# An antibody Fv against a Paragonimus sulfur carrier

The binder covered a hydrophobic patch of strands, the edge of a neighbouring helix and the C-terminal tail of the molybdopterin synthase sulfur carrier subunit from Paragonimus. All structures were computed, and each change in binding reflects how a prediction rated the interface, with nothing measured.

Target: MRELHQIKALFFGESKEIVGTSCGIIDLPAECTVRQLLDSIFDKFPKLLPLRGSLLLALDRKLIDLSDYTALYHLTSSSELAVLPPFSGG

Starting Fv: VH: QVQLQESGPELVKPGASVKISCKASGYISDDDANSWVKQSNGKSLEWIGIILPALGVTNYNQKFKGKATLTVDQASSTAYMQLNSLTSEDSAVYYCVRNYLHYGSPAYWGQGTTLTVSS VL: DIVLTQSPSSIYASLGERVTLTCKASQDISKYLNWFQQKPGKSPKTLIYRASNLADGVPSRFSGGGSGQDYSLTISSLEFEDIGIYYCLQAYKSPATFGGGTRLEIK

The predicted pose of the binder on its target:
């Protein structure tokens, strides 16, 4: 049985507008693949699904490389996940 | 209307570094971002990168990693771009761009900073 | 990187004409497409964001449209002040990329 952490999720811009709050909680295991991170976000916040192809994530203020779904990240109870809309232009 | 005021034109020697500033005249919120664009020869446009002031998160065009460093001073509403190890290929006009993560308003462009790298 | 191809490269049109510029993306960009205008010696000015939203202070004769890979900018009735270069920009995936521009001139 894997222990789940309640990870603080921060929503910015369009993602904040879509979910209706600036802050939320996502339950995630202490060791997650990129796929698990994305699946858990969209399971909790399905309204974000239209952004799946362009959404950006930052773990503890550092962008995650979303191109490798198998990459592993270590989470603690103090970890912070920022959910960002596409922001490469205006 | 938001106005962005960039620092003035720069004439520098190869190998030097330069730091360009971009001061916003208006309110900066947690959903604001600042990006930088290079325009070469009055036509070629390249995105350099973006910084989110609320988080200090940066995202760079791979082409400019190691060349450009983006920072922000939230207290003064000023974004900075440092360019290192300058060559003549870095001669261009550099624009700061205020981006909003809400699609309720457009991007705003600074007036541009002309950089000339000459020996 | 996502390639944006603008056409035509130049337009020569008369005052009052309807003018349409196109921008084709190398993949679906889900309407994360902006249009901006650059007059000679001036900084760019955003006209359209998210494919079809008119920026504040931009005349209503400008409109944008399209989806997927195919986008357009239309000027319903060309005015002298519209002379300049028009660029599209995708904001969908990093790195953001620009079209090559369309030069608009009066006959």
């Amino acid at each position: 049985m894997r222990e789940l952490h309640q990870i603080k999720a921060l929503f910015f811009g369009e993602s904040k507008e879509i979910v209706g709050t600036s802050c939320g909680i996502i339950d995630l295991p202490a060791e997650c693949t990129v796929r698990q991170l994305l699946d858990s976000i969209f399971d909790k916040f399905p309204k974000l699904l239209p952004l799946r192809g362009s959404l950006l994530l930052a773990l503890d203020r550092k962008l995650i490389d979303l191109s490798d779904y198998t990459a592993l990240y270590h989470l603690t109870s103090s970890s912070e996940l920022a959910v960002l809309p596409p922001f490469s232009g205006g | 209307q938001v106005q962005l005021q960039e620092s003035g034109p720069e004439l520098v020697k190869p190998g030097a570094s330069v730091k360009i500033s971009c001061k916003a005249s208006g309110y900066i919120s947690d959903d604001d971002a600042n990006s930088w664009v290079k325009q070469s020869n009055g036509k070629s446009l390249e995105w350099i990168g973006i910084i989110l002031p609320a988080l200090g998160v940066t995202n760079y065009n791979q082409k400019f990693k190691g060349k450009a460093t983006l920072t922000v001073d939230q207290a003064s509403s000023t974004a900075y771009m440092q360019l290192n190890s300058l060559t003549s290929e870095d001669s261009a006009v550099y624009y700061c761009v205020r981006n909003y993560l809400h699609y309720g308003s457009p991007a705003y462009w600074g007036q541009g900073t002309t950089l000339t790298v000459s020996s | 990187d996502i390639v944006l191809t603008q056409s035509p490269s130049s337009i020569y049109a008369s005052l009052g004409e309807r003018v349409t510029l196109t921008c084709k993306a190398s993949q679906d960009i889900s309407k994360y497409l902006n249009w901006f205008q650059q007059k000679p010696g001036k900084s760019p000015k955003t006209l359209i964001y998210r494919a079809s939203n008119l920026a504040d202070g931009v005349p209503s004769r400008f409109s944008g449209g399209g989806s997927g890979q195919d986008y357009s900018l239309t000027i319903s009735s060309l005015e002298f002040e519209d002379i300049g270069i028009y660029y599209c920009l995708q904001a969908y995936k990093s790195p953001a990329t620009f079209g090559g521009g369309t030069r608009l001139e009066i006959k």

Numbering runs sequentially along each chain. Binder residues are labelled heavy or light, and all others belong to the target.

At the start, CDR-H2 lay across the target's F12, R61, L63, L84 and F87. Heavy D31 paired with K16, light R50 with E14, and CDR-H3 and CDR-L3 flanked the tail. Each candidate was compared with the working design, the best so far.

## Heavy L52E

Heavy L52, in CDR-H2, rested against the target's L84 and F87. Swapping it for glutamate was predicted to impair binding severely. The new side chain only grazed F12 and L84, and lost F87. A carboxylate probably paid heavily for shedding water among these nonpolar groups.

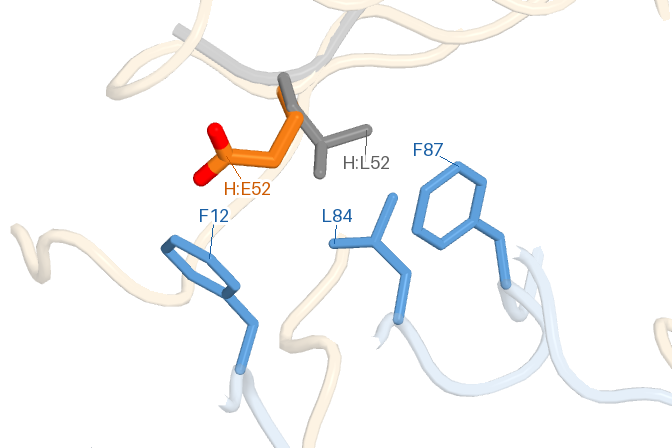
Heavy L52E near the target's F12, L84 and F87, with the old side chain gray, the new one orange and target residues blue. The close-ups each come from a single predicted structure, whose polar contacts are dashed; the text counts only contacts that most of the models share.

## Light Y92S

Light Y92, in CDR-L3, leaned on the target's S54. With serine there, predicted affinity held about level. Serine hardly reached S54 or P86, which suggested that the ring had contributed little. Tyrosine stayed.

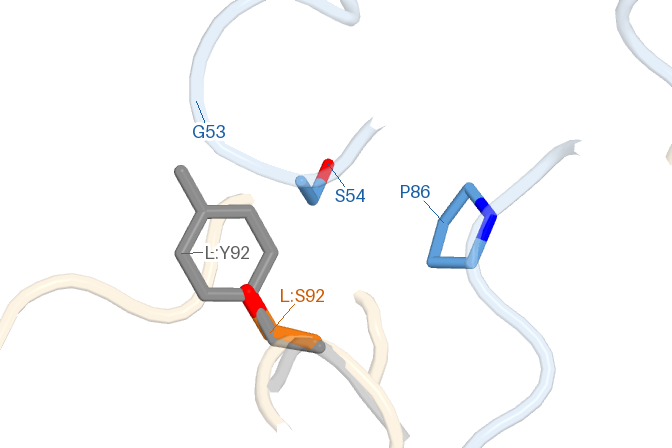
Light Y92S with the target's G53, S54 and P86.

## Heavy L55E

Heavy L55, in CDR-H2, touched the target's F12 and R61 and hydrogen-bonded to R61 through its backbone. The glutamate candidate ranked worse. It kept F12 and formed a salt bridge with R61, but also came close to the target's E80. Repulsion and the loss of nonpolar surface likely outweighed the new pairing.

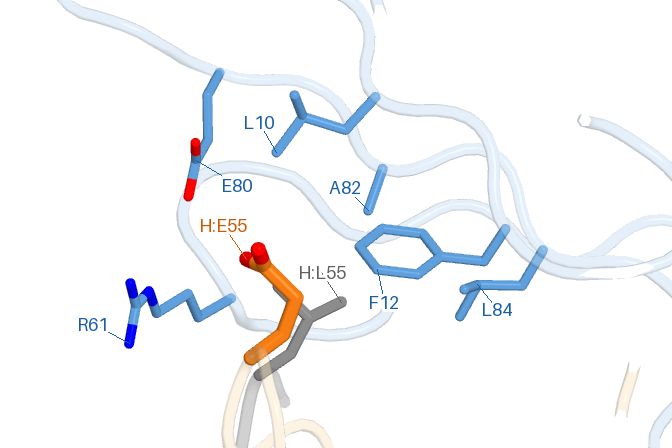
Heavy L55E with the target's F12, R61 and E80.

## Heavy A54Y

Heavy A54, also in CDR-H2, only brushed the target's F12 and R61. Tyrosine left the modelled interaction essentially unchanged. It settled against F12 and made a backbone hydrogen bond to R61, but the added contact brought no evident gain, and alanine was retained.

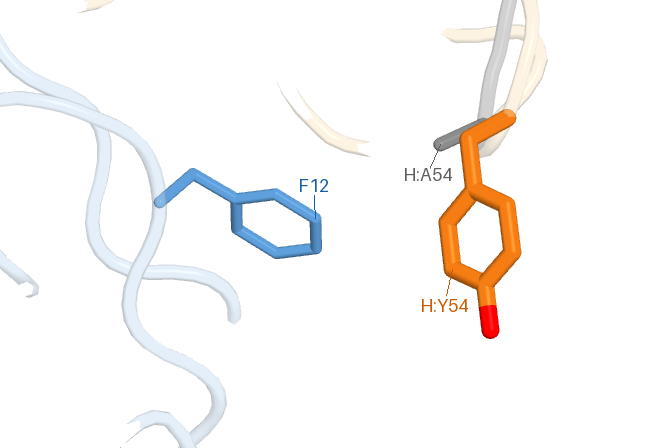
Heavy A54Y beside the target's F12.

## Heavy L52M

This swap put methionine in place of the leucine that met the target's L84 and F87. The candidate ranked about the same and was not adopted. Methionine lay against F12 and L84, while heavy A54 gained a backbone hydrogen bond to R61. Unlike glutamate, it presumably preserved the oily character of the contact.

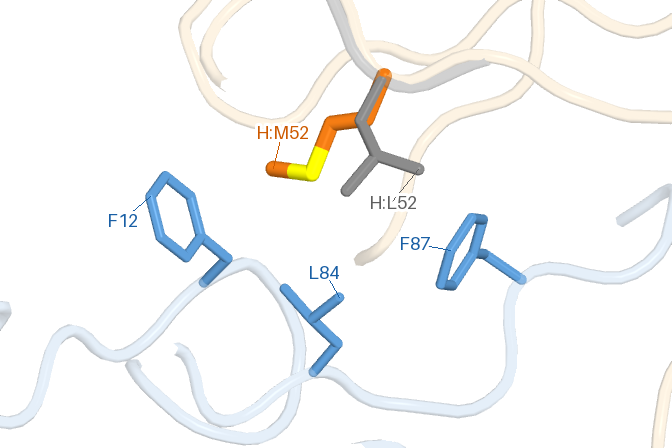
Heavy L52M with the target's F12, L84 and F87.

## Heavy Y103R

Heavy Y103, in CDR-H3, contacted the target's terminal G90. Arginine was predicted to improve binding, and this candidate became the working design.

The arginine itself held no lasting contact. Elsewhere, heavy W47 reached G89, heavy V57 reached A58 and heavy N59 hydrogen-bonded to the F87 backbone, while heavy L101 lost its backbone bond with E14. The benefit may have been indirect, as the contacts gave no clear explanation.

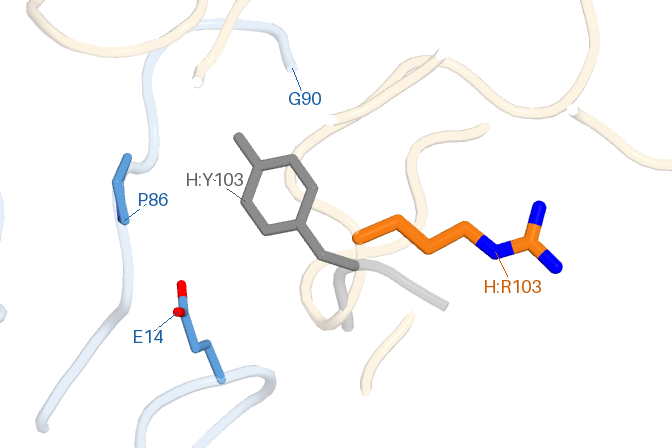
Heavy Y103R with the target's E14, P86 and G90.

## Heavy L101Y

Heavy L101, in CDR-H3, sat against the target's F87. On swapping in tyrosine, predicted affinity fell. The new residue touched L84, P85, F87 and S88 and hydrogen-bonded to the backbones of E14 and P85. However, the binder shifted, pulling heavy W47 off S88 and G89 and heavy I50 off F87. The larger ring seemed to win its contacts at the expense of the wider grip on the tail.

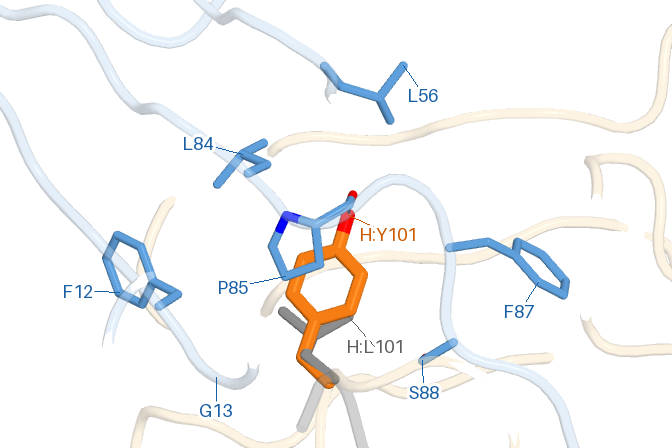
Heavy L101Y with the target's L84, P85, F87 and S88.

## Heavy Y100S

Heavy Y100, in CDR-H3, had no persistent contact with the target. Serine made no appreciable difference to predicted binding and was not kept. It also stayed clear of the target. Contacts gained at G13 and E14 may have offset backbone bonds lost at S88 and G90.

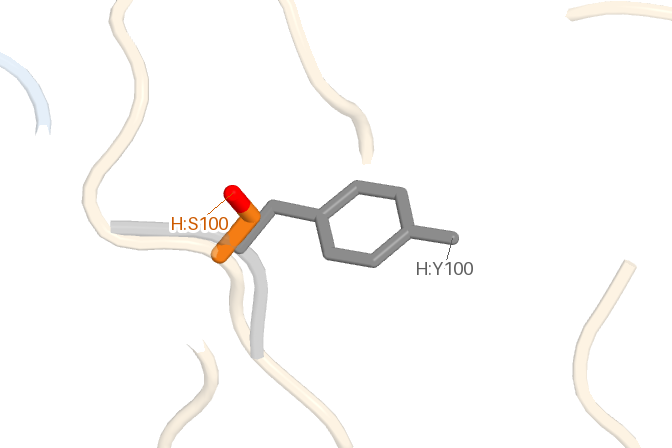
Heavy Y100S, with no target residue close enough to be drawn.

## Heavy V57F

Heavy V57, in CDR-H2, nestled among the target's A58, R61 and L63. With phenylalanine, the modelled interaction got much weaker. The ring kept only L63. Heavy L55 also lost R61, heavy L52 lost F87, and heavy N59 lost its bond to the F87 backbone. The site was probably too tight for a ring, which unsettled the neighbouring residues.

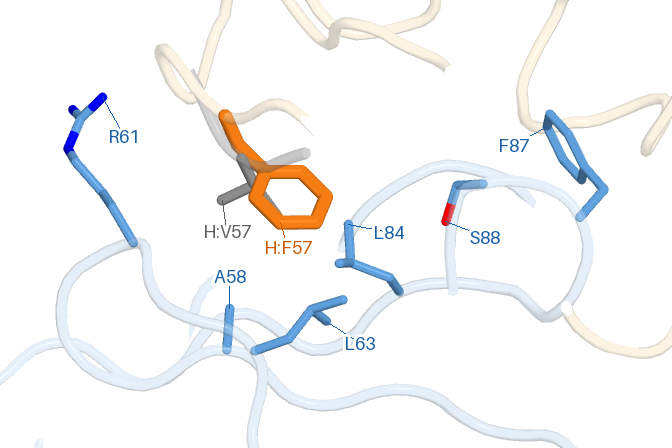
Heavy V57F with the target's A58, R61, L63 and F87.

## Heavy L52F

In the working design, heavy L52 touched the target's F12 and F87. Phenylalanine ranked about level with it, so leucine remained. The ring met L56 and L84 instead, and the binder moved, with heavy W47 trading S88 and G89 for F87. Taken with the earlier swaps, this suggested that hydrophobicity mattered more here than exact shape.

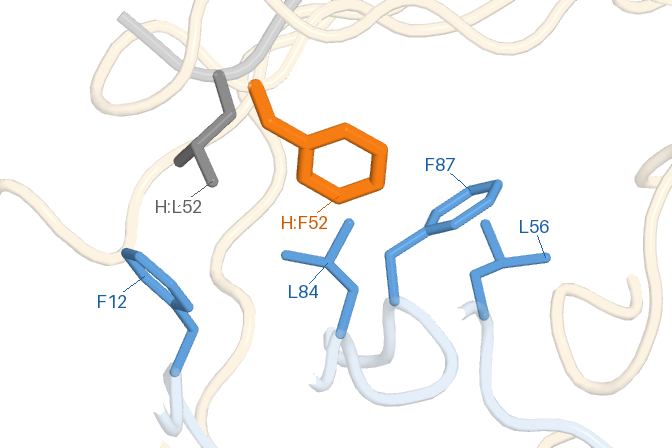
Heavy L52F with the target's F12, L56, L84 and F87.

## Heavy L55M

Methionine replaced the leucine lying against the target's F12 and R61. Predicted affinity scarcely moved, and the swap was set aside. Methionine kept both partners, extended to L10 and A82, and hydrogen-bonded to R61 through its backbone. An uncharged, nonpolar chain apparently suited the site better than glutamate had, though extra reach added little.

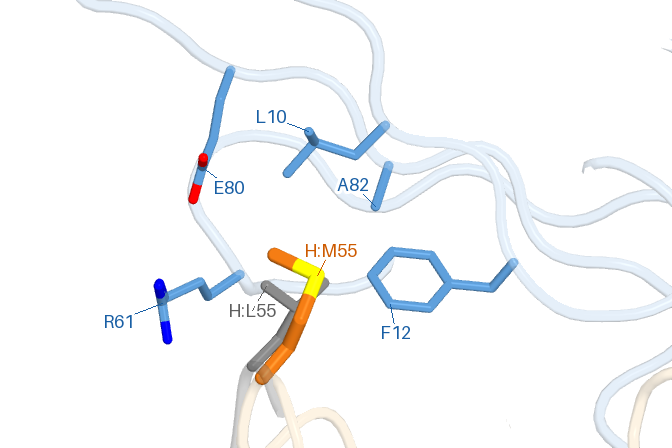
Heavy L55M with the target's L10, F12, R61 and A82.

## Heavy H102S

Heavy H102, in CDR-H3, rested on the target's G13. The serine candidate ranked neither better nor worse and was not carried forward. Serine made the same contact, so the imidazole ring appeared dispensable.

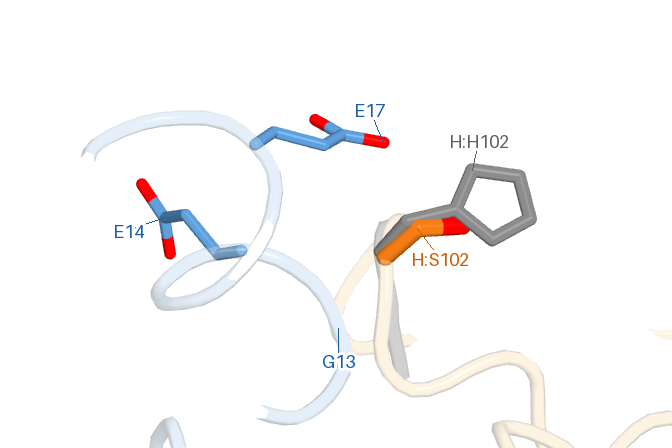
Heavy H102S with the target's G13, E14 and E17.

## Heavy H102G

The same histidine, in contact with the target's G13, was swapped for glycine. The modelled interaction got stronger, and the swap joined heavy Y103R in the working design.

Glycine only skimmed G13, E14 and E17. Around it, heavy L101 regained its backbone bond with E14, heavy D31 closed on G13 and heavy N99 met G89, although hydrogen bonds to G90 were lost. Heavy R103 now formed a salt bridge with E14 and lay along E17 and I18. Since serine had brought no gain, glycine's backbone freedom or complete lack of a side chain may have let the loop settle against the helix.

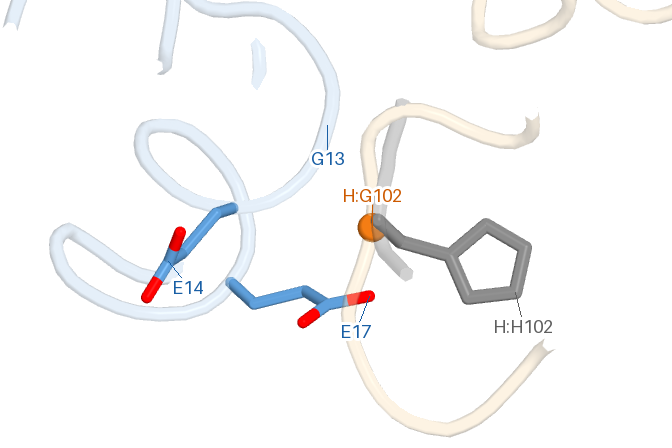
Heavy H102G with the target's G13, E14 and E17.

## Heavy D31T

Heavy D31, in CDR-H1, touched the target's G13, hydrogen-bonded to its backbone and formed a salt bridge with K16. Threonine was predicted to impair binding. It still touched G13 but made neither polar interaction, which likely accounted for the decline.

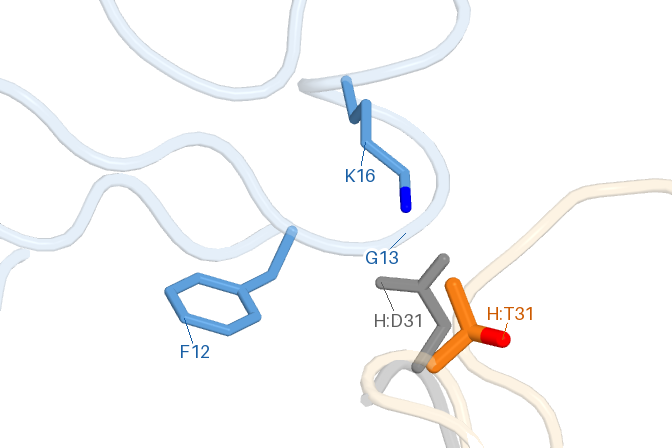
Heavy D31T with the target's F12, G13 and K16.

## Light Y92H

Light Y92, still against the target's S54, was swapped for histidine. The ranking was little changed, and tyrosine was kept. Histidine made only glancing contact with S54, P86 and S88. As with serine, loosening this contact seemed to cost little.

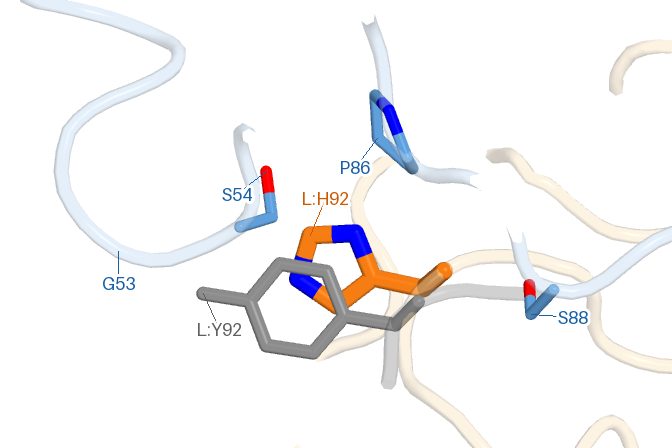
Light Y92H with the target's S54, P86 and S88.

## The resulting design

The best design carried heavy H102G/Y103R. It ranked far better than the starting Fv, and its interface was predicted with confidence.

Final Fv: VH: QVQLQESGPELVKPGASVKISCKASGYISDDDANSWVKQSNGKSLEWIGIILPALGVTNYNQKFKGKATLTVDQASSTAYMQLNSLTSEDSAVYYCVRNYLGRGSPAYWGQGTTLTVSS VL: DIVLTQSPSSIYASLGERVTLTCKASQDISKYLNWFQQKPGKSPKTLIYRASNLADGVPSRFSGGGSGQDYSLTISSLEFEDIGIYYCLQAYKSPATFGGGTRLEIK

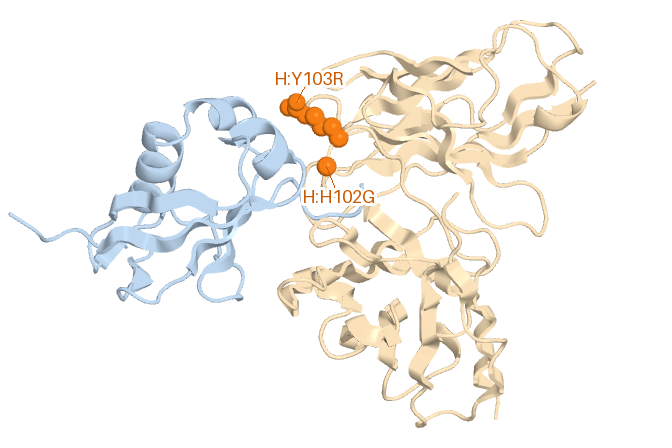
The final complex, with the target pale blue, the binder pale orange and the changed residues, heavy H102G/Y103R, as orange spheres.

## What the target wants

The predictions favored nonpolar side chains from CDR-H2 over the target's F12, R61, L63 and F87. Leucine, methionine or phenylalanine served at heavy 52, and leucine or methionine at heavy 55. Glutamate was disfavored at both, even with a salt bridge available. Heavy 57 preferred compact valine and heavy 101 preferred leucine, and the aromatic swaps there disrupted neighbouring contacts.

At the helix, the predictions favored complementary charge: aspartate at heavy 31 for the target's K16, and arginine at heavy 103 near E14 and E17, with glycine at heavy 102. That glycine was tried only alongside the arginine, so its benefit may depend on it.

Heavy W47, I50 and N59 and light Y32, R50, A91 and A96 held the tail and E14 in the model but were never varied. Swaps at heavy 54, heavy 100 and light 92 made little predicted difference. Overall, the predictions favored a snug nonpolar centre and matched charges at its edge, and gave no reward for added bulk.